# Fitting a nanobody to a DUF3088 domain-containing protein

The surface this nanobody covers on its target, a DUF3088 domain-containing protein, consists of a short helix, the loops on either side of it and a neighbouring stretch of strand. Nonpolar and charged side chains lie close together here.

Target sequence: MSRDILYLLKHDFREGPGAAFYCPECTQITGVLALYPQLRHALDVRYVDFPRPRAEIIALIGEANQSCPVLILGDAKRGRVKGVKVETFGDRRFVAGAEEIGKCFSQVHGVGRPH

Starting nanobody: QVQLVESGGGLVQPGGSLRLSCAASGITSNNYIMGWYRQAPGKQRELVARSSFSGSTDYADSVKGRFTISRDNDKSTVYLQMNSLKPEDTAVYYCNIIYYNRRYDRIVESWGQGTQVTVSS

The predicted pose of the binder on its target:
């Protein structure tokens, strides 16, 4: 059984001249990982560069689903994740966006719920 | 298994043009990214250009406006049109593909054998 894969954008990415950027939604999830270190051991956390195409994400869940953060669910044996928008691509299931991912973490890993 | 066949390299004068071609075989889905990297002697391999199946592209700053990646999805082939070539473009150019391998249930990165591009007067 493979672990769930969490894709986050690398911080300090550039888009044009000027100051670097970070992804606000990714930082929400990074904060959750900092609060609950046991999550990090349960996940395969991966970082991608800002520019599209984001090759690893495309290869797994298709070009339409490249936004970060995204949680790709590993084991099809897992029971339903109630109240979380679970999307599909082929045989793969994924959860997009910080709010839905946080809800998923709470149900699956027993960490605090996003308020 | 995906295999890559590169062609189109050669010797060209500064300001000249070349067109590189890379054909992939063994692809089973459209969820791949193909592109070109290059490596000059004593330097690390660097991205030149890459394209998704649906046409999203990424270029190195050093080649923007001079190089164009294009694709023929029916032939699973990408092309690199290289215009206004400079001596600093001299390198071995490698085709690259990133795709999902169903047999091994993992993301795989594969490389071609490389084709030499030499820009000199």
């Amino acid at each position: 059984m493979s672990r769930d894969i969490l894709y986050l954008l690398k911080h300090d990415f550039r888009e044009g001249p000027g100051a670097a950027f970070y992804c606000p939604e990714c930082t929400q999830i990074t904060g959750v990982l900092a609060l609950y270190p046991q999550l990090r051991h349960a996940l395969d956390v991966r970082y991608v560069d800002f520019p599209r195409p984001r090759a690893e994400i495309i290869a797994l869940i298709g070009e339409a689903n490249q936004s970060c953060p995204v949680l790709i669910l590993g084991d099809a044996k897992r029971g339903r994740v109630k109240g979380v928008k679970v999307e599909t691509f082929g045989d793969r299931r994924f959860v997009a966006g910080a709010e839905e991912i946080g809800k998923c973490f709470s149900q699956v890993h027993g960490v605090g719920r996003p308020h | 298994q995906v295999q890559l066949v590169e062609s189109g390299g050669g010797l060209v004068q500064p300001g000249g043009s070349l067109r590189l071609s890379c054909a992939a075989s063994g692809i089973t889905s459209n969820n791949y990214i193909m592109g070109w990297y290059r490596q000059a002697p004593g330097k690390q391999r660097e991205l030149v250009a890459r394209s998704s199946f649906s046409g999203s592209t990424d270029y190195a700053d050093s080649v923007k406006g001079r190089f164009t990646i294009s694709r023929d999805n029916d032939k699973s082939t990408v092309y690199l049109q290289m215009n206004s070539l400079k001596p600093e473009d001299t390198a071995v150019y490698y085709c690259n593909i990133i795709y999902y391998n169903r047999r091994y249930d993992r993301i795989v990165e594969s490389w071609g054998q490389g084709t030499q591009v030499t820009v000199s007067s």

Residues are numbered sequentially along each chain, not by an antibody scheme. All structures are computed, and so is every verdict on whether a mutation strengthens, weakens or maintains binding.

At the start, the binder's CDR1 residues Asn31 and Ile33 rest on the target's helix around Ile58. In CDR2, Arg50 hydrogen-bonds to the backbone of target Pro53, and Ser52 and Ser54 to target Glu63. In CDR3, Ile98, Tyr100 and Ile107 cover more of the helix, with Tyr100 also reaching target Arg92. Each design is made from the running best and compared with it.

## Design 1: N31G/D105E/I107V

N31G/D105E/I107V is expected to reduce affinity sharply. Glycine removes the CDR1 side chain that lies against target Ile58, Ala59 and Phe89, and valine shortens the one against target Glu56 and Leu60. Binder Asp105 has no steady contact to lose. The variant finds no reliable binding pose, so the damage cannot be traced to one mutation.

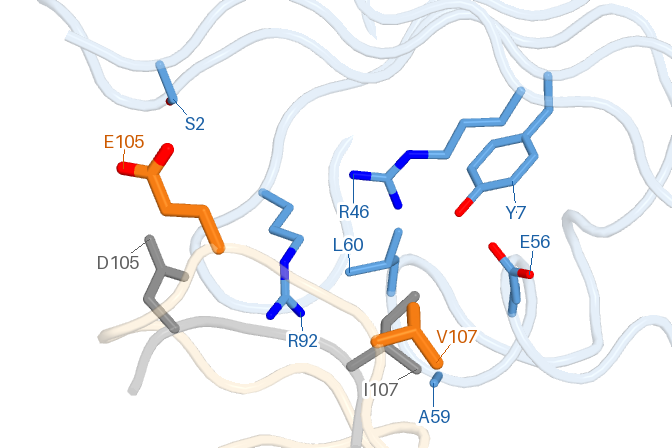
I107V and D105E with target residues including Glu56, Leu60 and Arg92; old side chains are gray, new ones orange and the target's blue. Dashes in these pictures mark polar contacts in a single prediction; a bond that most other predictions lack is treated as absent in the text.

## Design 2: N31R/I33V/S52P

A large drop in affinity is expected for N31R/I33V/S52P. Proline lacks the hydroxyl that binder Ser52 offers target Glu63. In CDR1, arginine brings a long, charged side chain to a mostly nonpolar patch, while valine trims the contact with target Pro53, Ala55 and Ile58. Any of these could contribute, and no dependable complex emerges.

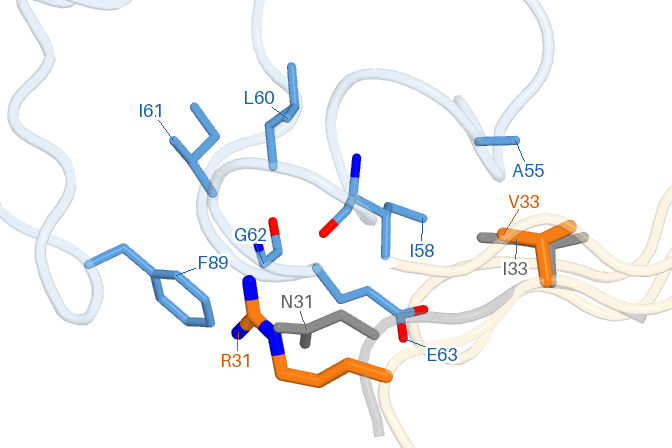
N31R and I33V, overlaid on the earlier pose, near target Ala55, Ile58 and Phe89.

## Design 3: S54D

S54D alone is expected to reduce affinity greatly. The binder's Ser54 hydrogen-bonds to target Glu63, whereas the aspartate variant cannot be placed on the target with confidence. The likely reason is that a hydrogen-bond donor has become a negative charge facing another negative charge.

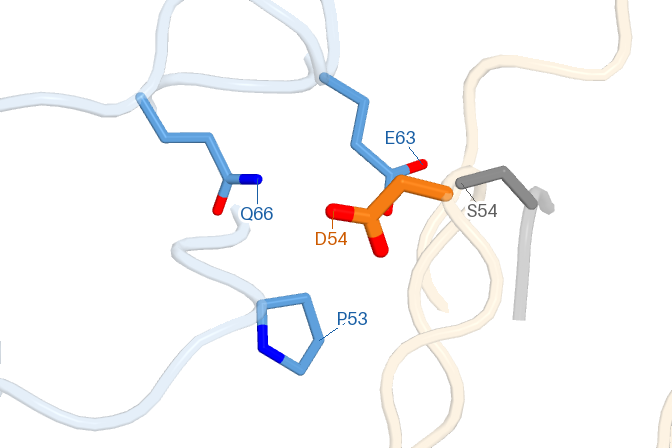
S54D, overlaid on the earlier pose, with target Pro53, Glu63 and Gln66.

## Design 4: D58N/I107V

D58N/I107V is expected to enhance affinity, and it becomes the running best. Binder Val107 keeps isoleucine's contacts with target Glu56 and Leu60 and adds Ala59. Binder Asn58, like the aspartate before it, only grazes target Pro51, Arg52 and Pro53, while binder Arg50 now packs against that Pro53.

A closer fit to the helix or the removal of a negative charge could explain the gain. Either way, I107V is unlikely to have caused Design 1's loss by itself.

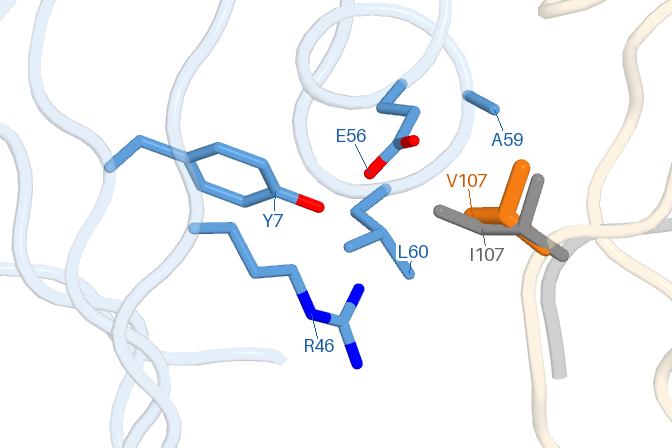
I107V beside target Glu56, Ala59 and Leu60.

## Design 5: R50P

With R50P, affinity is expected to rise again, and the mutation is carried forward. Binder Arg50 both packs on target Pro53 and hydrogen-bonds to its backbone; proline keeps only the packing. The contacts alone do not explain the improvement. Perhaps a compact nonpolar ring suits this spot better than a flexible, charged chain that must shed water to bind.

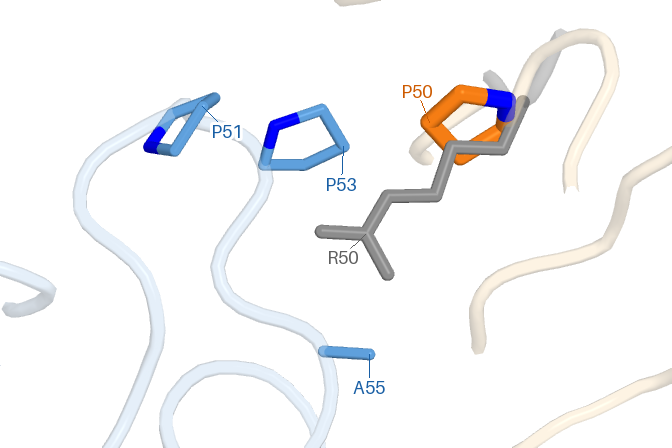
R50P with target Pro51, Pro53 and Ala55.

## Design 6: S54P/S56A/D105E

S54P/S56A/D105E is expected to reduce affinity severely, and yields no trustworthy pose. In the running best, binder Ser54 hydrogen-bonds to target Glu63 through both backbone and side chain, and proline can donate from neither. Since the binder's Ser56 and Asp105 only skim the target, S54P is the main suspect, though it is not tested alone.

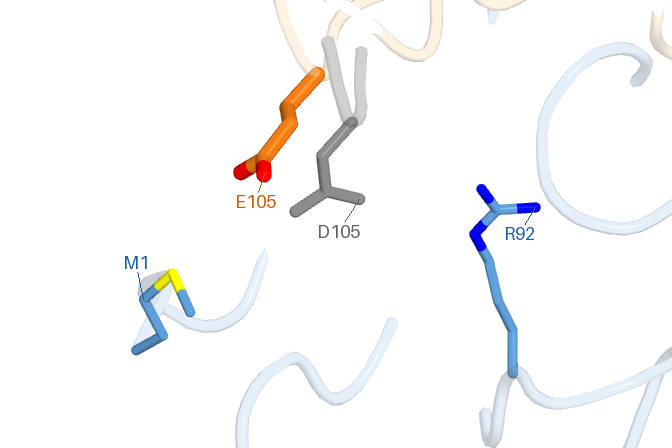
D105E with target Met1 and Arg92.

## Design 7: Y100L/V107G

For Y100L/V107G, the expected loss of affinity is large. Binder Tyr100 lies against target Leu60 and Arg92, and Val107 against target Glu56, Ala59 and Leu60. Replacing the aromatic ring and deleting the valine side chain probably strips away much of CDR3's hold on the helix. No convincing pose remains.

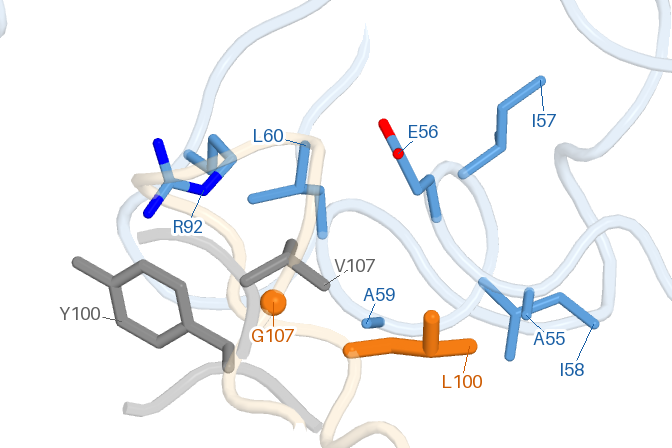
Y100L and V107G, overlaid on the earlier pose, near target Glu56, Ala59, Leu60 and Arg92.

## Design 8: S52G/I98Y

S52G/I98Y is also expected to reduce affinity steeply, leaving the binder without a credible pose. Glycine gives up binder Ser52's packing on target Pro53 and its hydrogen bond to Glu63. Tyrosine puts a large ring where binder Ile98 meets target Ala55. Lost bonding, crowding or both may be responsible.

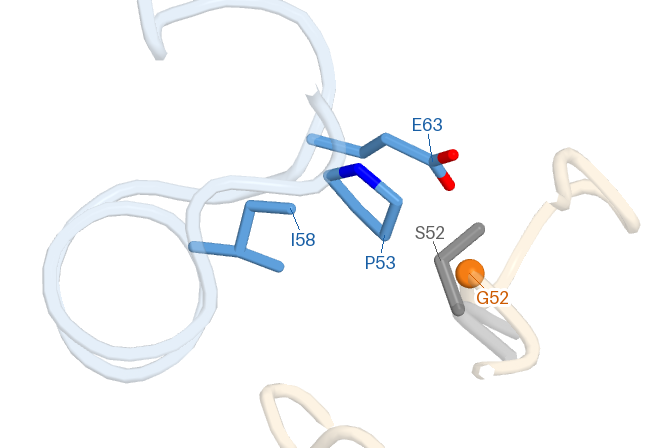
S52G with target Pro53, Ile58 and Glu63.

## Design 9: I33V/S54N/S56L

I33V/S54N/S56L is expected to enhance affinity and takes over as the running best. Binder Leu56 packs on target Arg52 and Pro53, which serine only brushed. Binder Asn54 gives up the backbone bond to target Glu63, but its side chain both bonds to and packs against the glutamate. Binder Val33 retains target Ala55 and Ile58 and picks up Pro53.

Elsewhere in the binder, Tyr100 gains contact with target Ala59, Asn31 loses its hydrogen bonds to the helix backbone, and Ser52 stops packing on target Pro53. Better packing overall seems to outweigh these losses.

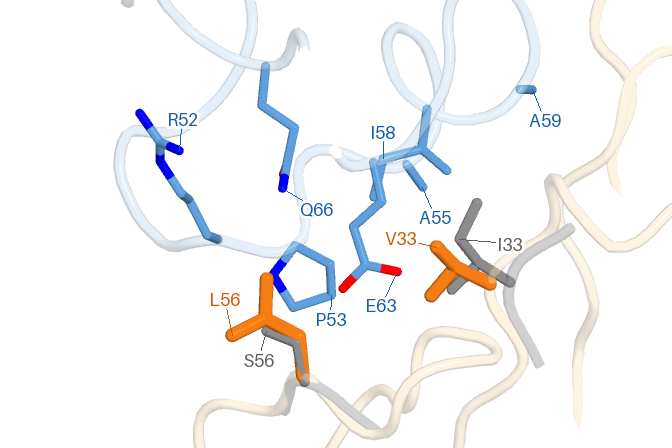
I33V and S56L with target residues including Arg52, Pro53, Ala55 and Ile58.

## Design 10: L56S/V108E/E109Y

Affinity is expected to fall sharply with L56S/V108E/E109Y. Binder Ser56 loses leucine's packing on target Arg52 and Pro53, and position 108 stays clear of the target. Yet the binder's new Tyr109 packs and hydrogen-bonds with target Glu56, and its Arg102 gains a salt bridge to target Asp91. The contacts explain so large a loss poorly; the CDR3 mutations may disturb the loop itself.

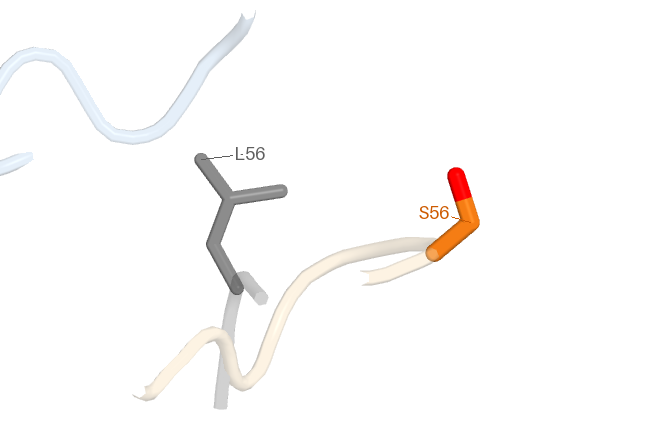
L56S, with the old binder overlaid on the new pose and no target residue near enough to draw.

## Design 11: V33M/F53N/V107Y

V33M/F53N/V107Y is expected to reduce affinity by a wide margin. Both binder valines sit against the target's helix, where a longer methionine and a bulky tyrosine may not fit. Binder Phe53 has only a glancing contact with target Glu63. With no reliable pose to inspect, crowding remains an inference.

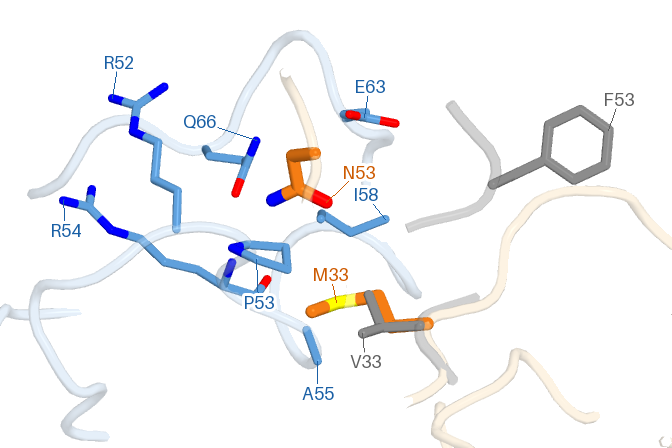
V33M and F53N, overlaid on the earlier pose, near target Pro53, Ala55, Ile58 and Glu63.

## Design 12: N31Y/N54D/Y99K

N31Y/N54D/Y99K brings a heavy expected loss of affinity, and no pose can be trusted. Binder position 54 again presents aspartate to target Glu63, which Design 3 suggests could be enough. Tyrosine also enlarges the CDR1 residue beside target Ala59 and Phe89, and lysine adds charge at a CDR3 position that hardly meets Ala59.

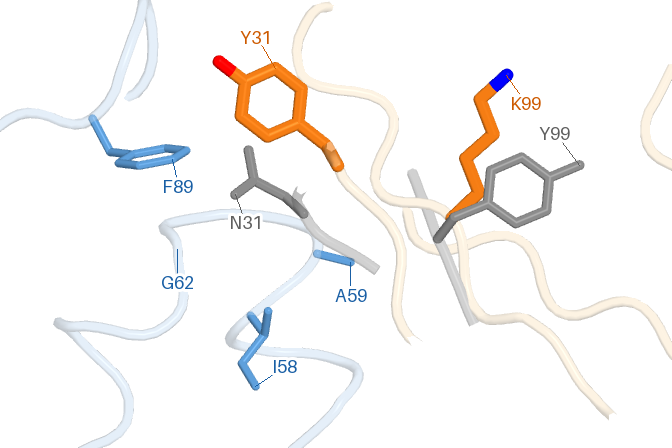
N31Y and Y99K, overlaid on the earlier pose, near target Ile58, Ala59 and Phe89.

## Design 13: V33P/N54T/I98F

V33P/N54T/I98F is expected to reduce affinity substantially. Binder Thr54 still bonds to target Glu63, and Phe98 still meets target Ala55. Binder Pro33, however, trades target Pro53 for Ala59, while the binder's Asn31 and Tyr100 both lose Ala59. The proline or the larger ring may unsettle the fit against the helix.

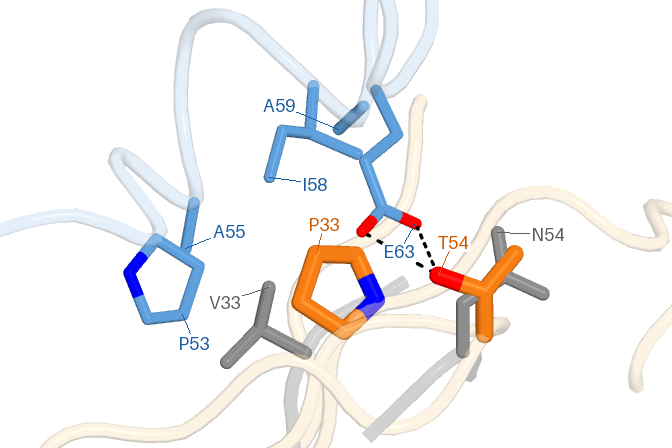
V33P and N54T with target Pro53, Ala55, Ile58, Ala59 and Glu63.

## Design 14: N54S/I98V

N54S/I98V is expected to leave affinity about the same, so the running best stays. Binder Ser54 exchanges asparagine's packing on target Glu63 for a backbone hydrogen bond and keeps the side-chain bond. Binder Val98 still reaches target Ala55, though Tyr100 loses target Ala59. Both positions appear to tolerate a slightly smaller residue of similar chemistry.

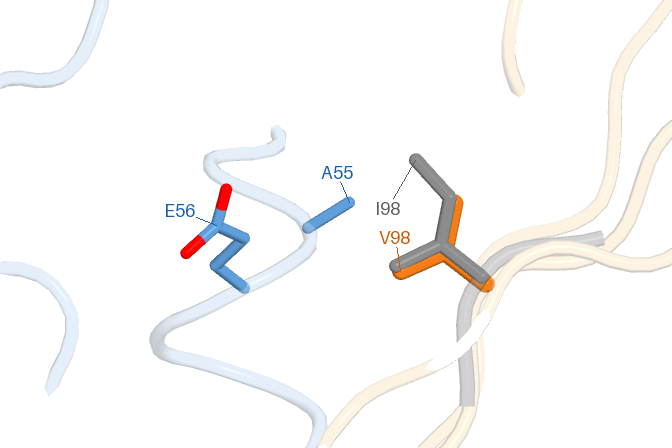
I98V beside target Ala55 and Glu56.

## Design 15: L56S/I98V

Little change in affinity is expected from L56S/I98V, and it is not adopted. Binder Ser56 keeps target Pro53 but loses the packing on Arg52, and Val98 again holds target Ala55. The binder's Ser52 regains target Pro53 as its Asn31 loses target Ala59. Leucine thus seems dispensable, which points toward V108E/E109Y as the source of Design 10's loss.

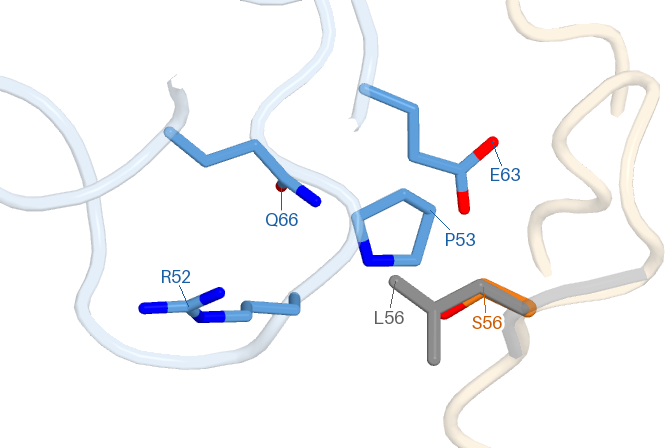
L56S with target Arg52, Pro53, Glu63 and Gln66.

## Design 16: Y32H/Y99W/V107H

Y32H/Y99W/V107H is expected to reduce affinity drastically, and the binder finds no settled pose. Its Tyr32 and Tyr99 only graze target Ile58 and Ala59, respectively, but Val107 packs on target Glu56, Ala59 and Leu60. A larger, polar histidine plausibly fits that site badly, although either tyrosine could matter for loop shape.

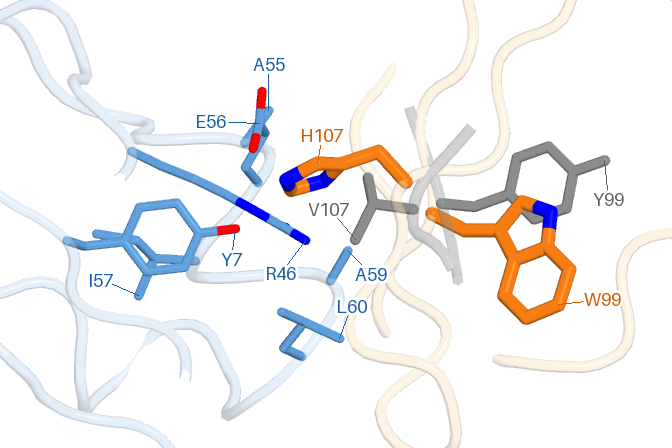
V107H and Y99W, overlaid on the earlier pose, near target Glu56, Ala59 and Leu60.

## Design 17: N54Y/L56Y

A much lower affinity is expected for N54Y/L56Y. Binder Tyr56 adds target Glu63 to leucine's contacts, and binder Ser52 packs on target Pro53 again. Tyr54 also lies against the glutamate, but bonds to it only through the backbone. The added packing apparently cannot replace the side-chain hydrogen bond, and the rings may crowd CDR2.

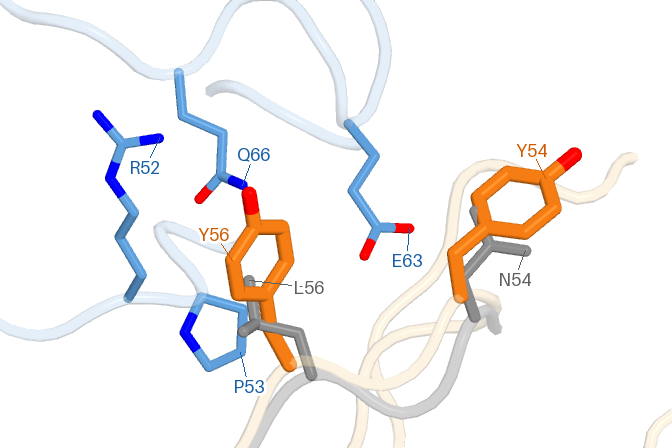
L56Y and N54Y with target Arg52, Pro53, Glu63 and Gln66.

## Design 18: V33F/S52T/N54R

V33F/S52T/N54R is expected to reduce affinity strongly. Despite its opposite charge, binder Arg54 forms no salt bridge with target Glu63, making only packing and a backbone bond. Binder Thr52 keeps its bond to Glu63 and adds target Pro53. Binder Phe33 loses target Ile58, and Tyr100 loses target Ala59, although binder Asn31 bonds to that alanine's backbone. Oversized residues at 33 and 54 are the likely problem.

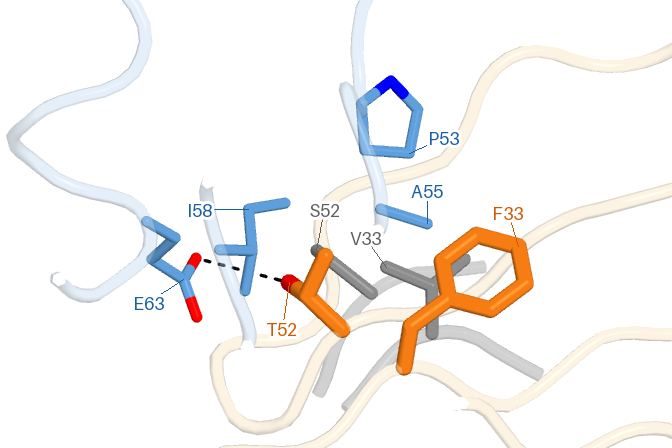
V33F and S52T with target Pro53, Ala55, Ile58 and Glu63.

## Design 19: V33W/T57W

With V33W/T57W, affinity is expected to drop a long way, and the pose shifts. Binder Trp33 adds target Ala59, and Trp57 spreads over target Pro53, Ile58, Glu63 and Gln66, where threonine made little contact. The binder's Leu47 and Ile98 also gain contacts, but its Pro50 and Leu56 leave target Pro53 and its Asn31 leaves target Ala59. The tryptophans seem to make room by displacing a better arrangement.

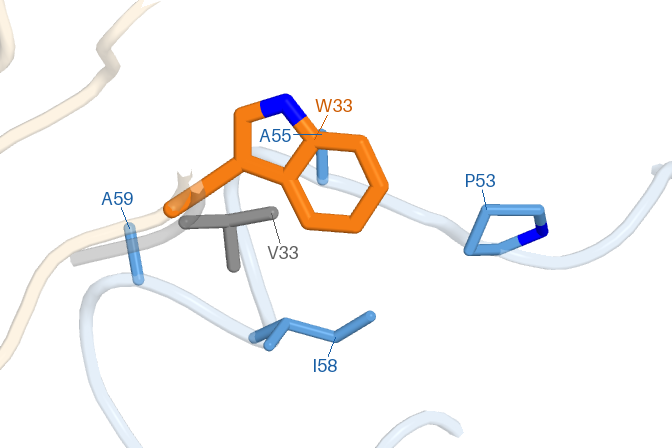
V33W, with the old binder overlaid on the new pose, near target Pro53, Ala55, Ile58 and Ala59.

## The resulting nanobody

The overall best is Design 9, which carries I33V/R50P/S54N/S56L/D58N/I107V. Its interface is modelled with confidence, and its predicted affinity is far above that of the start.

Final sequence: QVQLVESGGGLVQPGGSLRLSCAASGITSNNYVMGWYRQAPGKQRELVAPSSFNGLTNYADSVKGRFTISRDNDKSTVYLQMNSLKPEDTAVYYCNIIYYNRRYDRVVESWGQGTQVTVSS

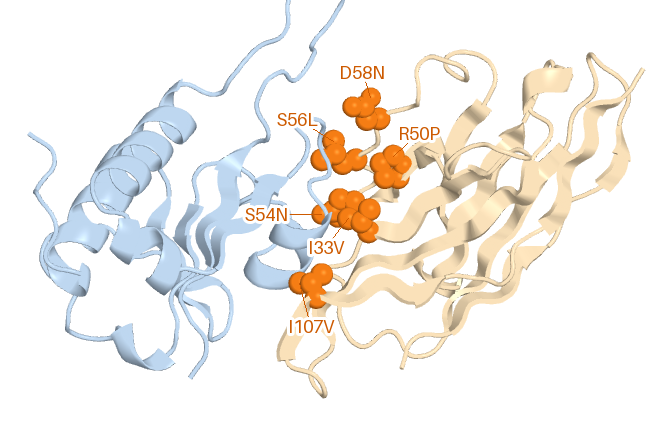
The final complex, with the target pale blue, the binder pale orange and the side chains that differ from the start as orange spheres.

## What this target wants from a binder

Against the target's helix, from Ala55 to Leu60, the predictions favor compact aliphatic side chains: valine at binder positions 33 and 107, and isoleucine or valine at 98. Asn31 and Tyr100 extend this contact to target Phe89 and Arg92, respectively, and are best kept. Every design with an aromatic residue at 33, 98 or 107 fares much worse, though always alongside other mutations.

At target Pro53, the predictions prefer proline to arginine at binder position 50. Leucine or serine serves at 56, and the neutral Asn58 lies against target Pro51.

At target Glu63, they favor small, neutral hydrogen-bond donors: serine at binder position 52, and asparagine or serine at 54. Aspartate at 54 is the clearest thing to avoid, and designs with proline, tyrosine or arginine there also do poorly. Across this surface, a close fit from modest side chains is predicted to serve better than extra contacts from large ones.